The target is a DUF1488 family protein from Noviherbaspirillum.

Target sequence: MGKIVLEPGLTEQGVRFSVEVDAVERECLILKSALAHLCKLQGFTMDFMNTYRACEARIHSVARRLAAAGNQDTPLVLSTACFN

Starting binder, a minibinder: SDEERLATLEEDLILKDGTKATAHAVIVRDKGKIIMYISLNKKENGEILAIVVYEMDKNGKVSYKIKPEPKYEKYKKVFEKVLKKALEIIKKIQ

Modelled complex:
Amino acid sequence: MGKIVLEPGLTEQGVRFSVEVDAVERECLILKSALAHLCKLQGFTMDFMNTYRACEARIHSVARRLAAAGNQDTPLVLSTACFN
Amino acid sequence: SDEERLATLEEDLILKDGTKATAHAVIVRDKGKIIMYISLNKKENGEILAIVVYEMDKNGKVSYKIKPEPKYEKYKKVFEKVLKKALEIIKKIQ
Repeated sequence: MGKIVLEPGLTEQGVRFSVEVDAVERECLILKSALAHLCKLQGFTMDFMNTYRACEARIHSVARRLAAAGNQDTPLVLSTACFN
Repeated sequence: SDEERLATLEEDLILKDGTKATAHAVIVRDKGKIIMYISLNKKENGEILAIVVYEMDKNGKVSYKIKPEPKYEKYKKVFEKVLKKALEIIKKIQ
């Protein structure tokens, strides 16, 4: 389970990944709807995994911010609302 | 999934207008091609300023994997500099 969380992977719900927050790995899931929203905001068309890779830095920044703000969910879910 | 992450690259830089930014490159191998996902983000808030995606075929030819959007043109020289660094990393991995 831990090794799978370390490598990004496409699931039916979206892309599963992990980030390190204060020396603790956090399991995260960015929903397909949030990835589609990022495509619209940036004005490109790519599949979900390519979108994740292209936006990886921003996605990780948001996940870390949510974790730092006290979200303890497992997985930490990134929805459309997480991206303006 | 046959994708293999080869490297990542992060570079802090100051744009012509004084904006502090970070370039992030994710370099993967997929089906015999190398794909380079490059984003330019404001350091202040993580906002994505622009994205470009390059691919290198089996013969070493580099091209765009997706058509760059107009806002890429504003930062083209920055992306080309990051691409050069990514290509040097790829040479070392060989």

Every structure and every binding effect described here is a computed prediction; none has been measured.

Q: Consider Ile48, in a loop of the binder, where it packs against the target's Gln42, Cys55 and Arg58. The first step makes the replacement I48L, trading one greasy side chain for another of the same size. Does so mild a change matter?

A: I48L is predicted to be strongly deleterious, and the baseline stays as it was. The model no longer settles on a trustworthy placement of the binder, so no contacts can be read for Leu48. Since size and polarity hardly change, the cause stays open.

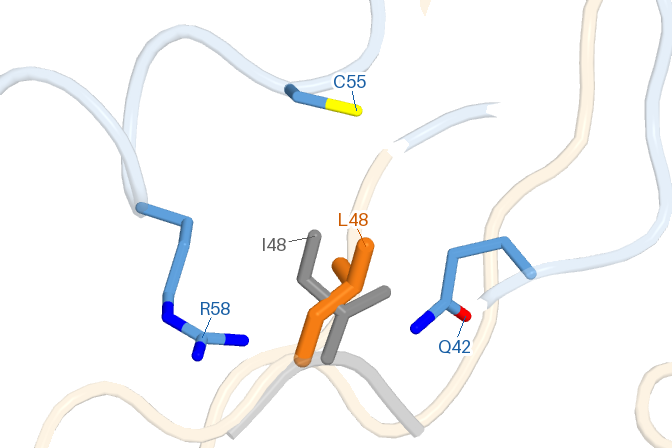
Close-up of I48L, with the old side chain in gray, the new one in orange and the target's Gln42, Cys55 and Arg58 in blue. Each close-up shows one of several predicted models, with close polar atoms joined by dashes; the discussion ignores those that don't recur across predictions.

Q: Two loop positions change together in the next step, G46V + I66M. Binder Gly46 only brushes the target's Arg58, while Ile66 packs against the target's Met46. What happens when one residue gains bulk and the other becomes long and flexible?

A: The pair is predicted to impair binding severely, so the baseline is kept. Again the model gives no reliable pose, and the new contacts are unknown. Valine's extra bulk beside Arg58 may be hard to fit, but the two replacements were not separated, so neither can be blamed.

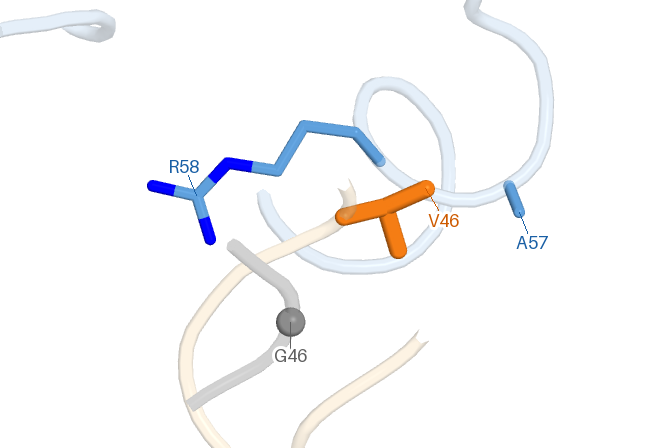
Close-up of G46V, laid onto the earlier design's pose, with the target's Ala57 and Arg58.

Q: Now I48L returns with company, as I48L + E69Q. Ile48 still packs against Gln42, Cys55 and Arg58 of the target, and Glu69, in another binder loop, lies just within reach of Gln42. Does the partner change the answer?

A: This time the effect is predicted to be neutral, and the baseline stays. Leu48 packs on the target's Gln42 and Cys55 and adds a hydrogen bond from its backbone to Gln42, but loses Arg58. The side chain of Gln69 makes a hydrogen bond to the backbone of Gln42. Elsewhere, binder Gly46 gains a backbone hydrogen bond to Arg58, while binder Ile51 loses its packing on Ala54. Perhaps the uncharged, polar Gln69 offsets what Leu48 costs on its own.

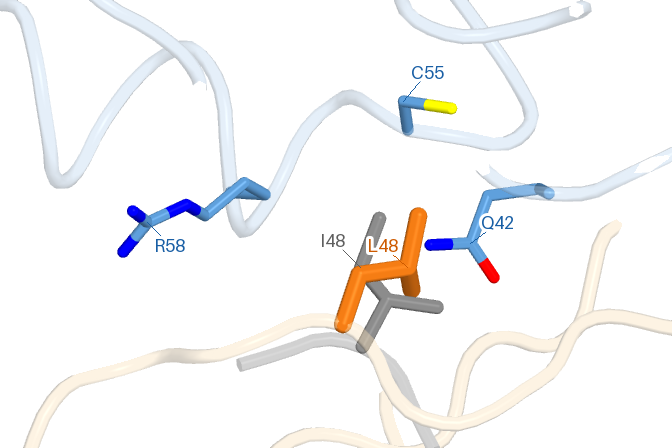
Close-up of I48L, here made together with E69Q, with the target's Gln42, Cys55 and Arg58.

Q: Near the start of the binder chain, Glu3 sits in a loop and forms a salt bridge with the target's Arg53. The replacement E3Y removes that negative charge and supplies an aromatic ring with a hydroxyl. Is the charge essential?

A: Apparently not: E3Y is predicted to be neutral, and the baseline is unchanged. Tyr3 makes a hydrogen bond to Arg53 and packs against it. A reasonable inference is that these two contacts together make up for the lost charge pair.

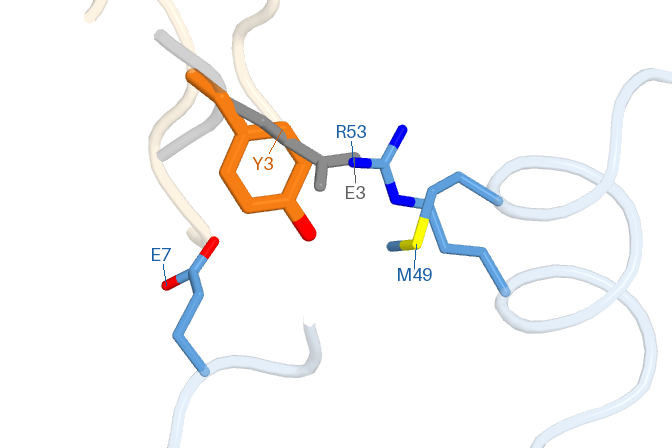
Close-up of E3Y, with the target's Glu7, Met49 and Arg53.

Q: Ile51 lies on the binder's fourth strand and packs against the target's Phe44 and Ala54. What should we expect of I51E, which puts a negative charge in its place?

A: With I51E the design is predicted to bind much worse, and the baseline stands. No dependable pose emerges, so the fate of Glu51 cannot be described. The likely reason is polarity: a charged group gains little from greasy neighbors such as Phe44 and Ala54, and it pays a price for leaving water.

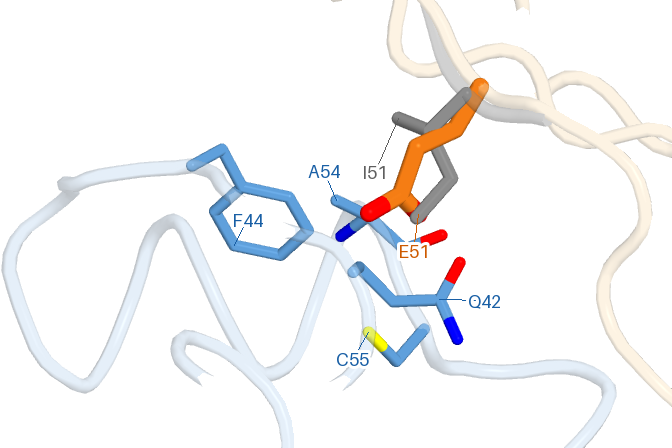
Close-up of I51E, laid onto the earlier design's pose, with the target's Gln42, Phe44, Ala54 and Cys55.

Q: Return to Ile66, the loop residue that packs on the target's Met46. Here it changes alone, in the replacement I66Y. Can a larger, aromatic side chain with a polar end do more at this spot?

A: I66Y is predicted to be beneficial, by a plain margin, and it is carried forward as the new baseline. Tyr66 still packs on Met46 and now also packs on Asn50, to which it makes a hydrogen bond. Binder Tyr72, itself unaltered, gains a hydrogen bond to the target's Gln42. Tyrosine probably suits this site because its ring can cover Met46 while its hydroxyl meets a polar neighbor.

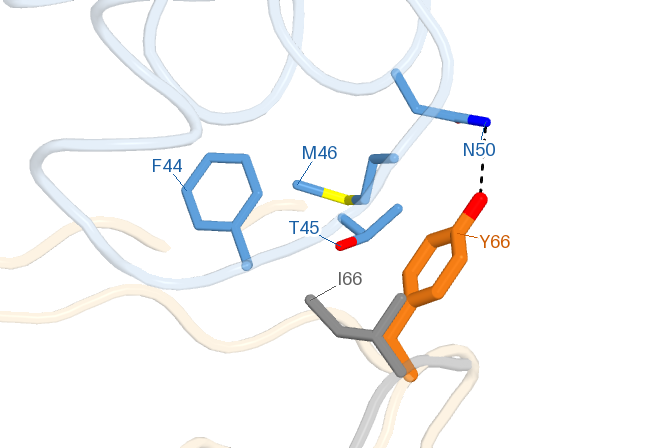
Close-up of I66Y, with the target's Phe44, Thr45, Met46 and Asn50.

Q: With Tyr66 in place, attention moves to Glu47, a binder loop residue that makes only slight contact with the target's Arg58. E47D keeps the negative charge but shortens the side chain. Does the charge still do its work?

A: The step is predicted to diminish binding, and the baseline holds. Oddly, Asp47 does form a salt bridge with Arg58. Meanwhile binder Lys71 gains a hydrogen bond to the target's Gln42 as binder Tyr72 loses its own. These contacts do not explain the decline; they show only that a new salt bridge need not bring a predicted gain.

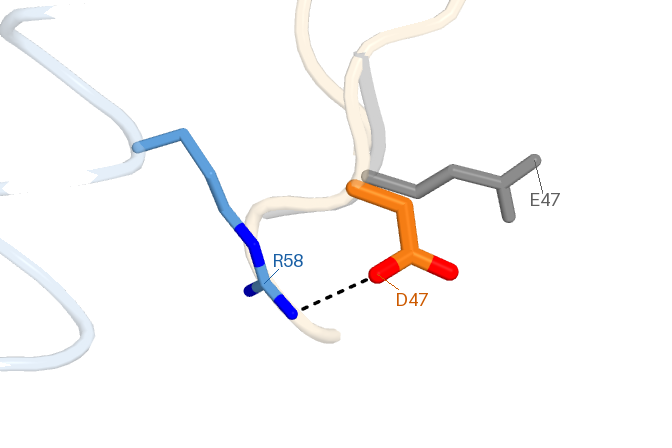
Close-up of E47D, with the target's Arg58.

Q: The next step joins two strand positions, N41E + V53M. On strand three, binder Asn41 grazes the target's Ala57 and Arg58; on strand four, Val53 has only marginal contact with Met46 in the current baseline. Will a new charge and a longer greasy chain help?

A: Together they are predicted to be strongly deleterious, so the baseline remains. Glu41 touches Ala57 and Arg58 as lightly as Asn41 did, whereas Met53 packs on the target's Phe44 and Met46. Gly46 of the binder gains a backbone hydrogen bond to Arg58, and Tyr72 loses its hydrogen bond to Gln42. On contacts alone, so large a drop is unexplained, and the pair leaves its source unresolved.

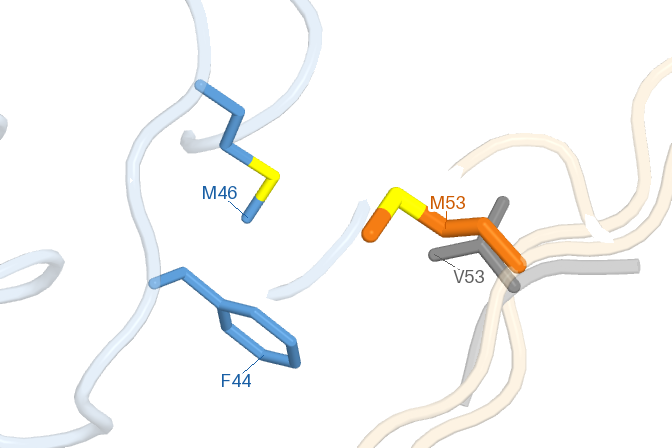
Close-up of V53M, made together with N41E, with the target's Phe44 and Met46.

Q: Arg5, on the binder's first strand, forms a salt bridge with the target's Glu56, though it also sits near the like-charged Arg53. His24, on strand two, packs against Ala57. What follows from R5E + H24W?

A: A large loss follows: the pair is predicted to bind far worse, and the baseline is retained. The model finds no placement it can trust. Reversing the charge at position 5 would set Glu5 against Glu56, a plausible source of repulsion, although the bulky Trp24 may share the blame.

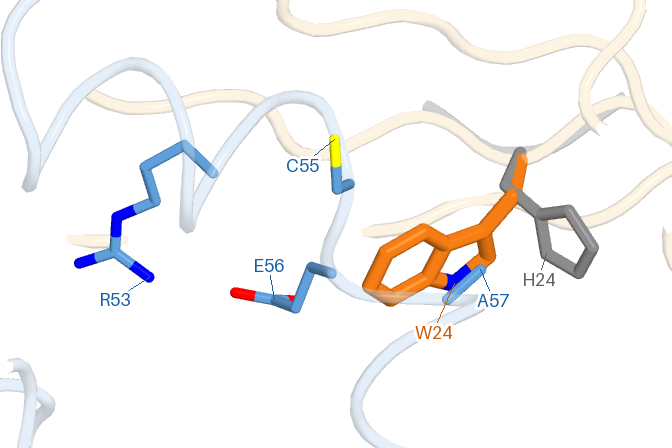
Close-up of H24W, made together with R5E and laid onto the earlier design's pose, with the target's Arg53, Cys55, Glu56 and Ala57.

Q: Position 48 comes up again, now in I48V + K65R. Ile48 packs on the target's Gln42, Cys55 and Arg58; Lys65, a loop residue of the binder, just grazes Asn50. Valine is smaller than isoleucine, and arginine keeps lysine's positive charge. Is this a safe exchange?

A: The prediction is strongly deleterious, and the baseline does not move. Val48 keeps its packing on Gln42 and Arg58 and adds a backbone hydrogen bond to Gln42, but no longer packs on Cys55. Arg65 touches Asn50 as faintly as Lys65 did. Binder Tyr66 trades its hydrogen bond to Asn50 for packing on Phe44. Valine's smaller size may account for the lost Cys55 contact, but how much of the drop comes from either replacement is unknown.

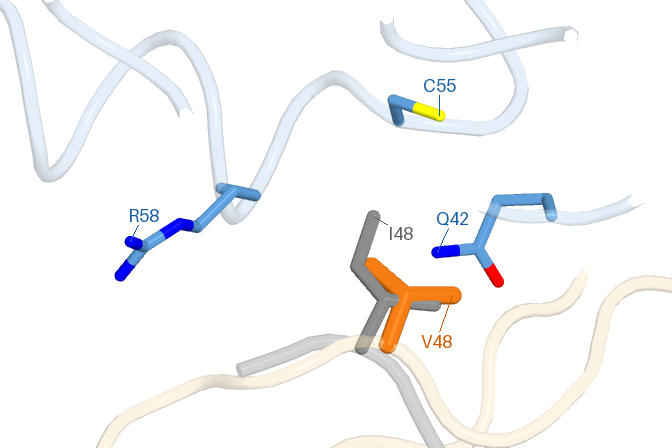
Close-up of I48V, made together with K65R, with the target's Gln42, Cys55 and Arg58.

Q: Suppose the charge at position 5 disappears while one is added at position 66: R5L + Y66R. Arg5 pairs with the target's Glu56, close to Arg53, and Tyr66 packs on Met46 and Asn50 with a hydrogen bond to Asn50. Can the interface absorb both?

A: It is predicted to bind much worse, and the baseline is kept. No confident arrangement is available to show what Leu5 or Arg66 touches. One likely factor is that leucine cannot form a salt bridge with Glu56, but the loss of Tyr66 is tangled up with it.

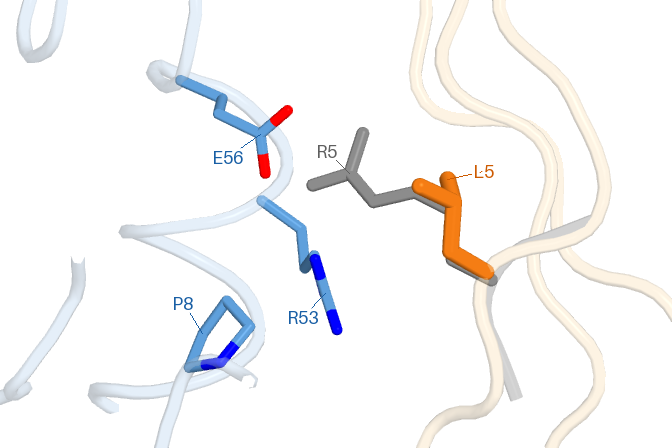
Close-up of R5L, made together with Y66R and laid onto the earlier design's pose, with the target's Pro8, Arg53 and Glu56.

Q: Tyr37, on the binder's third strand, makes a hydrogen bond to the target's Asn50 and packs on Asn50, Arg53 and Ala54. Glu47 barely reaches Arg58. How does Y37H + E47K fare, with a smaller ring at one site and a reversed charge at the other?

A: The two replacements together are predicted to be neutral, and the baseline stays in place. His37 preserves every listed contact of Tyr37, including the hydrogen bond to Asn50. The side chain of Lys47 makes a hydrogen bond to the backbone of the target's Asn84. Histidine, also a ring with polar atoms, is probably similar enough to tyrosine to serve here.

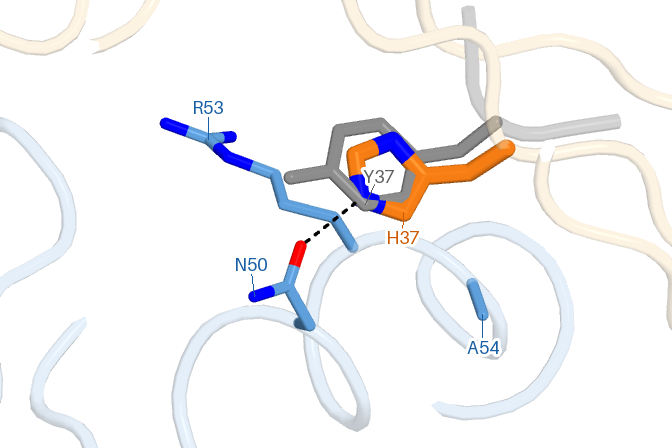
Close-up of Y37H, made together with E47K, with the target's Asn50, Arg53 and Ala54.

Q: On strand two, binder Val26 packs against the target's Glu56. V26A trims it to a small methyl group. Is that small piece of greasy surface worth keeping?

A: V26A is predicted to impair binding by a plain amount, so Val26 stays in the baseline. Ala26 makes only passing contact with Glu56. Binder Tyr66 loses its hydrogen bond to Asn50 while gaining packing on Phe44, and Tyr72 loses its hydrogen bond to Gln42. The simplest inference is that alanine is too small to fill valine's place.

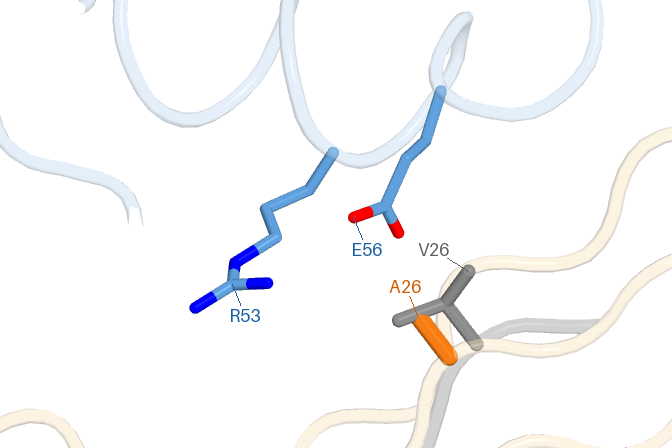
Close-up of V26A, with the target's Arg53 and Glu56.

Q: Another pair tests the first and fourth strands: R5Y + V53T. Arg5 holds its salt bridge with the target's Glu56 beside Arg53, and Val53 lies at the margin of Met46. Could an aromatic ring and a small polar side chain take over?

A: This combination is predicted to be strongly deleterious, leaving the baseline untouched. The model offers no pose firm enough to assign contacts to Tyr5 or Thr53. Tyrosine lacks the positive charge that pairs with Glu56, which may contribute, though Thr53 could matter too.

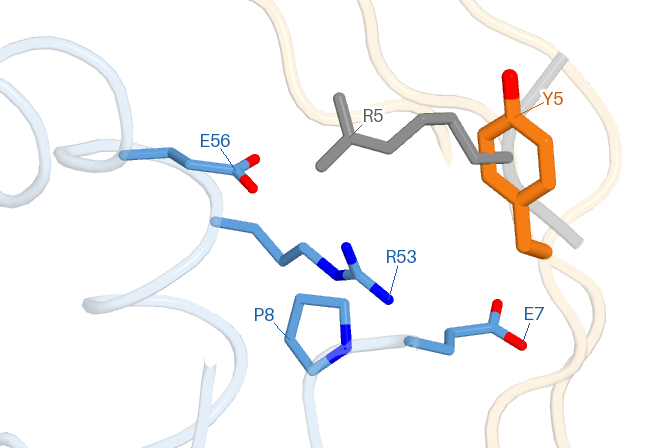
Close-up of R5Y, made together with V53T, with the target's Glu7, Pro8, Arg53 and Glu56.

Q: What if polarity is swapped at two places, in S39I + Y66S? Binder Ser39, on strand three, only skims the target's Ala54 and Ala57. Tyr66 packs on Met46 and Asn50 and makes a hydrogen bond to Asn50.

A: Binding is predicted to suffer badly, and the baseline carries on. Without a settled pose, the contacts of Ile39 and Ser66 remain unknown. Serine is too small to replace the packing surface of tyrosine, a likely part of the problem, but the effect of Ile39 cannot be subtracted.

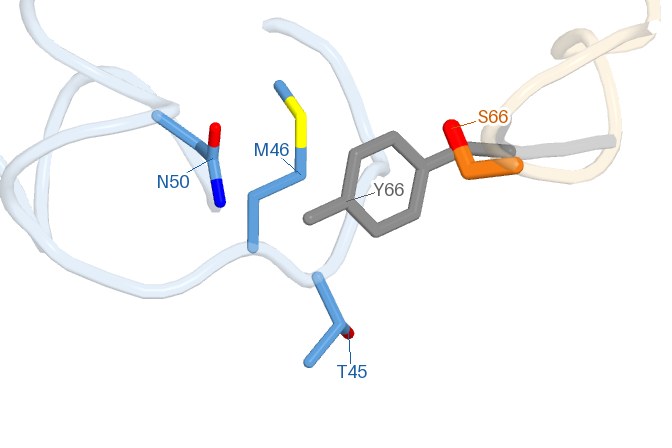
Close-up of Y66S, made together with S39I and laid onto the earlier design's pose, with the target's Thr45, Met46 and Asn50.

Q: The next step places methionine at two sites, R5M + Y66M. The residues replaced are Arg5, which forms the salt bridge with the target's Glu56, and Tyr66, which packs on Met46 and Asn50 and bonds to Asn50. Can flexible, greasy chains substitute for both?

A: They are predicted to be far worse than the residues they replace, and the baseline survives. No reliable placement of the binder is found. Methionine has neither arginine's charge nor tyrosine's hydroxyl, so both polar partnerships are probably lost; their separate costs are not known.

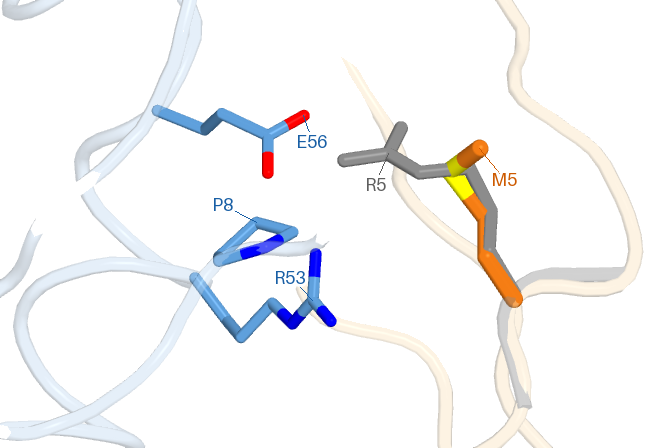
Close-up of R5M, made together with Y66M and laid onto the earlier design's pose, with the target's Pro8, Arg53 and Glu56.

Q: Two loop residues change in G46A + E69K. Binder Gly46 barely meets the target's Arg58, and Glu69 now packs on Gly43. The first replacement adds a single methyl group; the second turns a negative charge into a positive one. What is the combined effect?

A: G46A + E69K is predicted to boost binding by a large margin, and both replacements enter the new baseline. Ala46 packs on Arg58. The side chain of Lys69 makes a hydrogen bond to the backbone of Gly43 and packs on Gly43 and Phe44. Binder His24 gains a hydrogen bond to Glu56, and Tyr66 adds packing on Phe44, while Tyr72 loses its hydrogen bond to Gln42. The added contacts plausibly support the gain, but the share due to each replacement is unresolved.

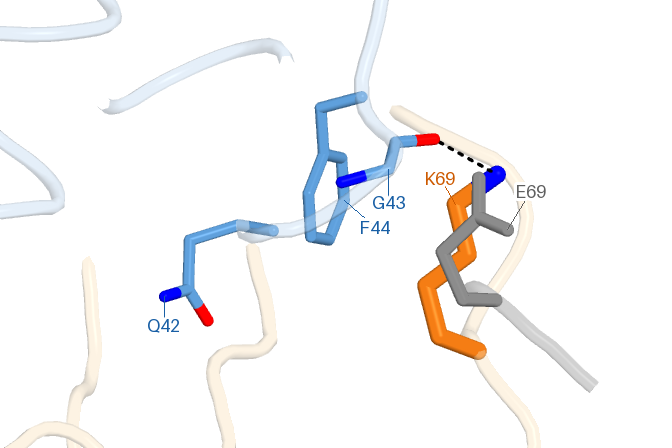
Close-up of E69K, made together with G46A, with the target's Gln42, Gly43 and Phe44.

Q: Lys67 sits in the same loop region of the binder, with only faint contact to the target's Phe44. K67F offers an aromatic ring instead. Will ring meet ring?

A: It does not, in the model: K67F is predicted to be deleterious, and the baseline keeps Lys67. Phe67 has no steady contact with the target. Binder Tyr66 exchanges its hydrogen bond to Asn50 for one to the backbone of Gln42, and around Glu56 both the hydrogen bond from His24 and the packing of Val26 disappear. A greasy ring left without a partner probably gains nothing, though why the distant contacts shift is unclear.

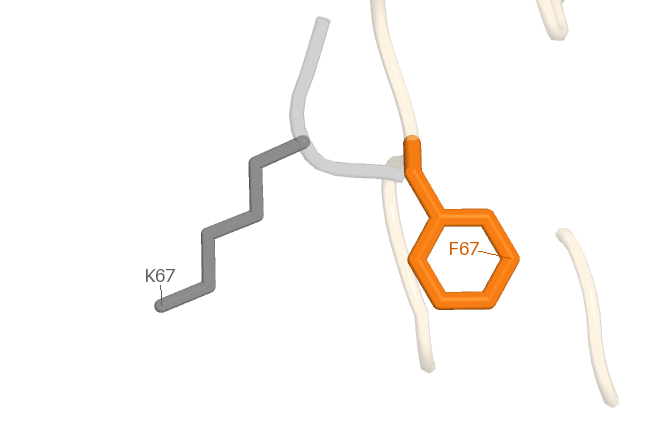
Close-up of K67F, where no target residue is close enough to be drawn.

Q: In the current baseline, Tyr66 packs on the target's Phe44 and Met46 and makes a hydrogen bond to Asn50. Y66P tests this position alone, substituting a small, rigid side chain without a hydroxyl. How much rests on tyrosine?

A: Y66P is predicted to bind worse, by a plain margin, and Tyr66 remains. Pro66 has no lasting contact with the target. Binder Tyr72 regains its hydrogen bond to Gln42, evidently without making up the difference. Proline lacks both the aromatic ring and the polar group that tyrosine uses here, which fits the loss.

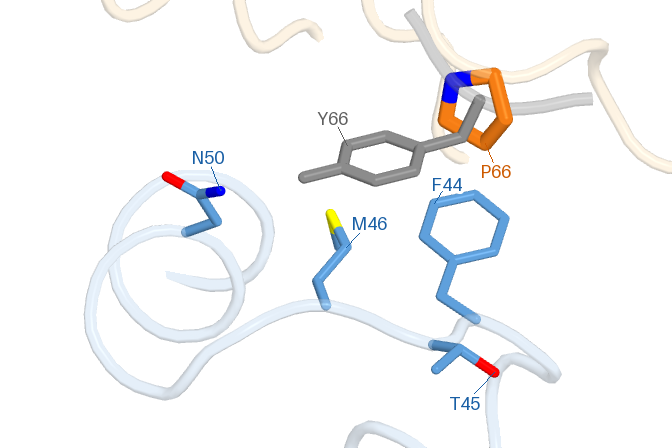
Close-up of Y66P, with the target's Phe44, Thr45, Met46 and Asn50.

The best design overall is therefore the starting binder with I66Y + G46A + E69K, predicted to bind far better than the start.

Final sequence: SDEERLATLEEDLILKDGTKATAHAVIVRDKGKIIMYISLNKKENAEILAIVVYEMDKNGKVSYKYKPKPKYEKYKKVFEKVLKKALEIIKKIQ

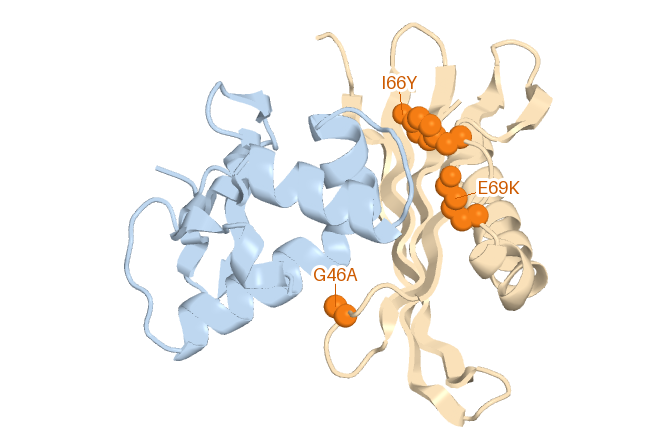
The whole final complex, with the target in pale blue, the binder in pale orange and the side chains that differ from the start as orange spheres.

What, then, does this target want from a binder? The predictions favor a tyrosine at position 66, where it can pack on the target's Phe44 and Met46 and make a hydrogen bond to Asn50. Proline there is predicted to be worse, and arginine, serine and methionine all appear in pairs that fare badly. Nearby, the predictions favor alanine at 46 with lysine at 69, reaching Arg58, Gly43 and Phe44, although the two are untested apart.

Greasy side chains suit positions 26, 48 and 51. Valine is preferred to alanine at 26, and a negative charge at 51 is best avoided. Isoleucine is the safest choice at 48: leucine alone is predicted to be costly, yet neutral beside Gln69, and valine has been tried only with another replacement.

Arginine at 5, facing Glu56, looks worth keeping, since every pair that removes it is predicted to do much worse; no step tests it alone. Positions 3 and 37 seem more forgiving. Tyrosine can stand in for glutamate at 3, and histidine at 37 is tolerated alongside Lys47. Finally, the predictions advise against shortening Glu47 to aspartate or placing phenylalanine at 67, and they caution that one added contact does not guarantee a better binder.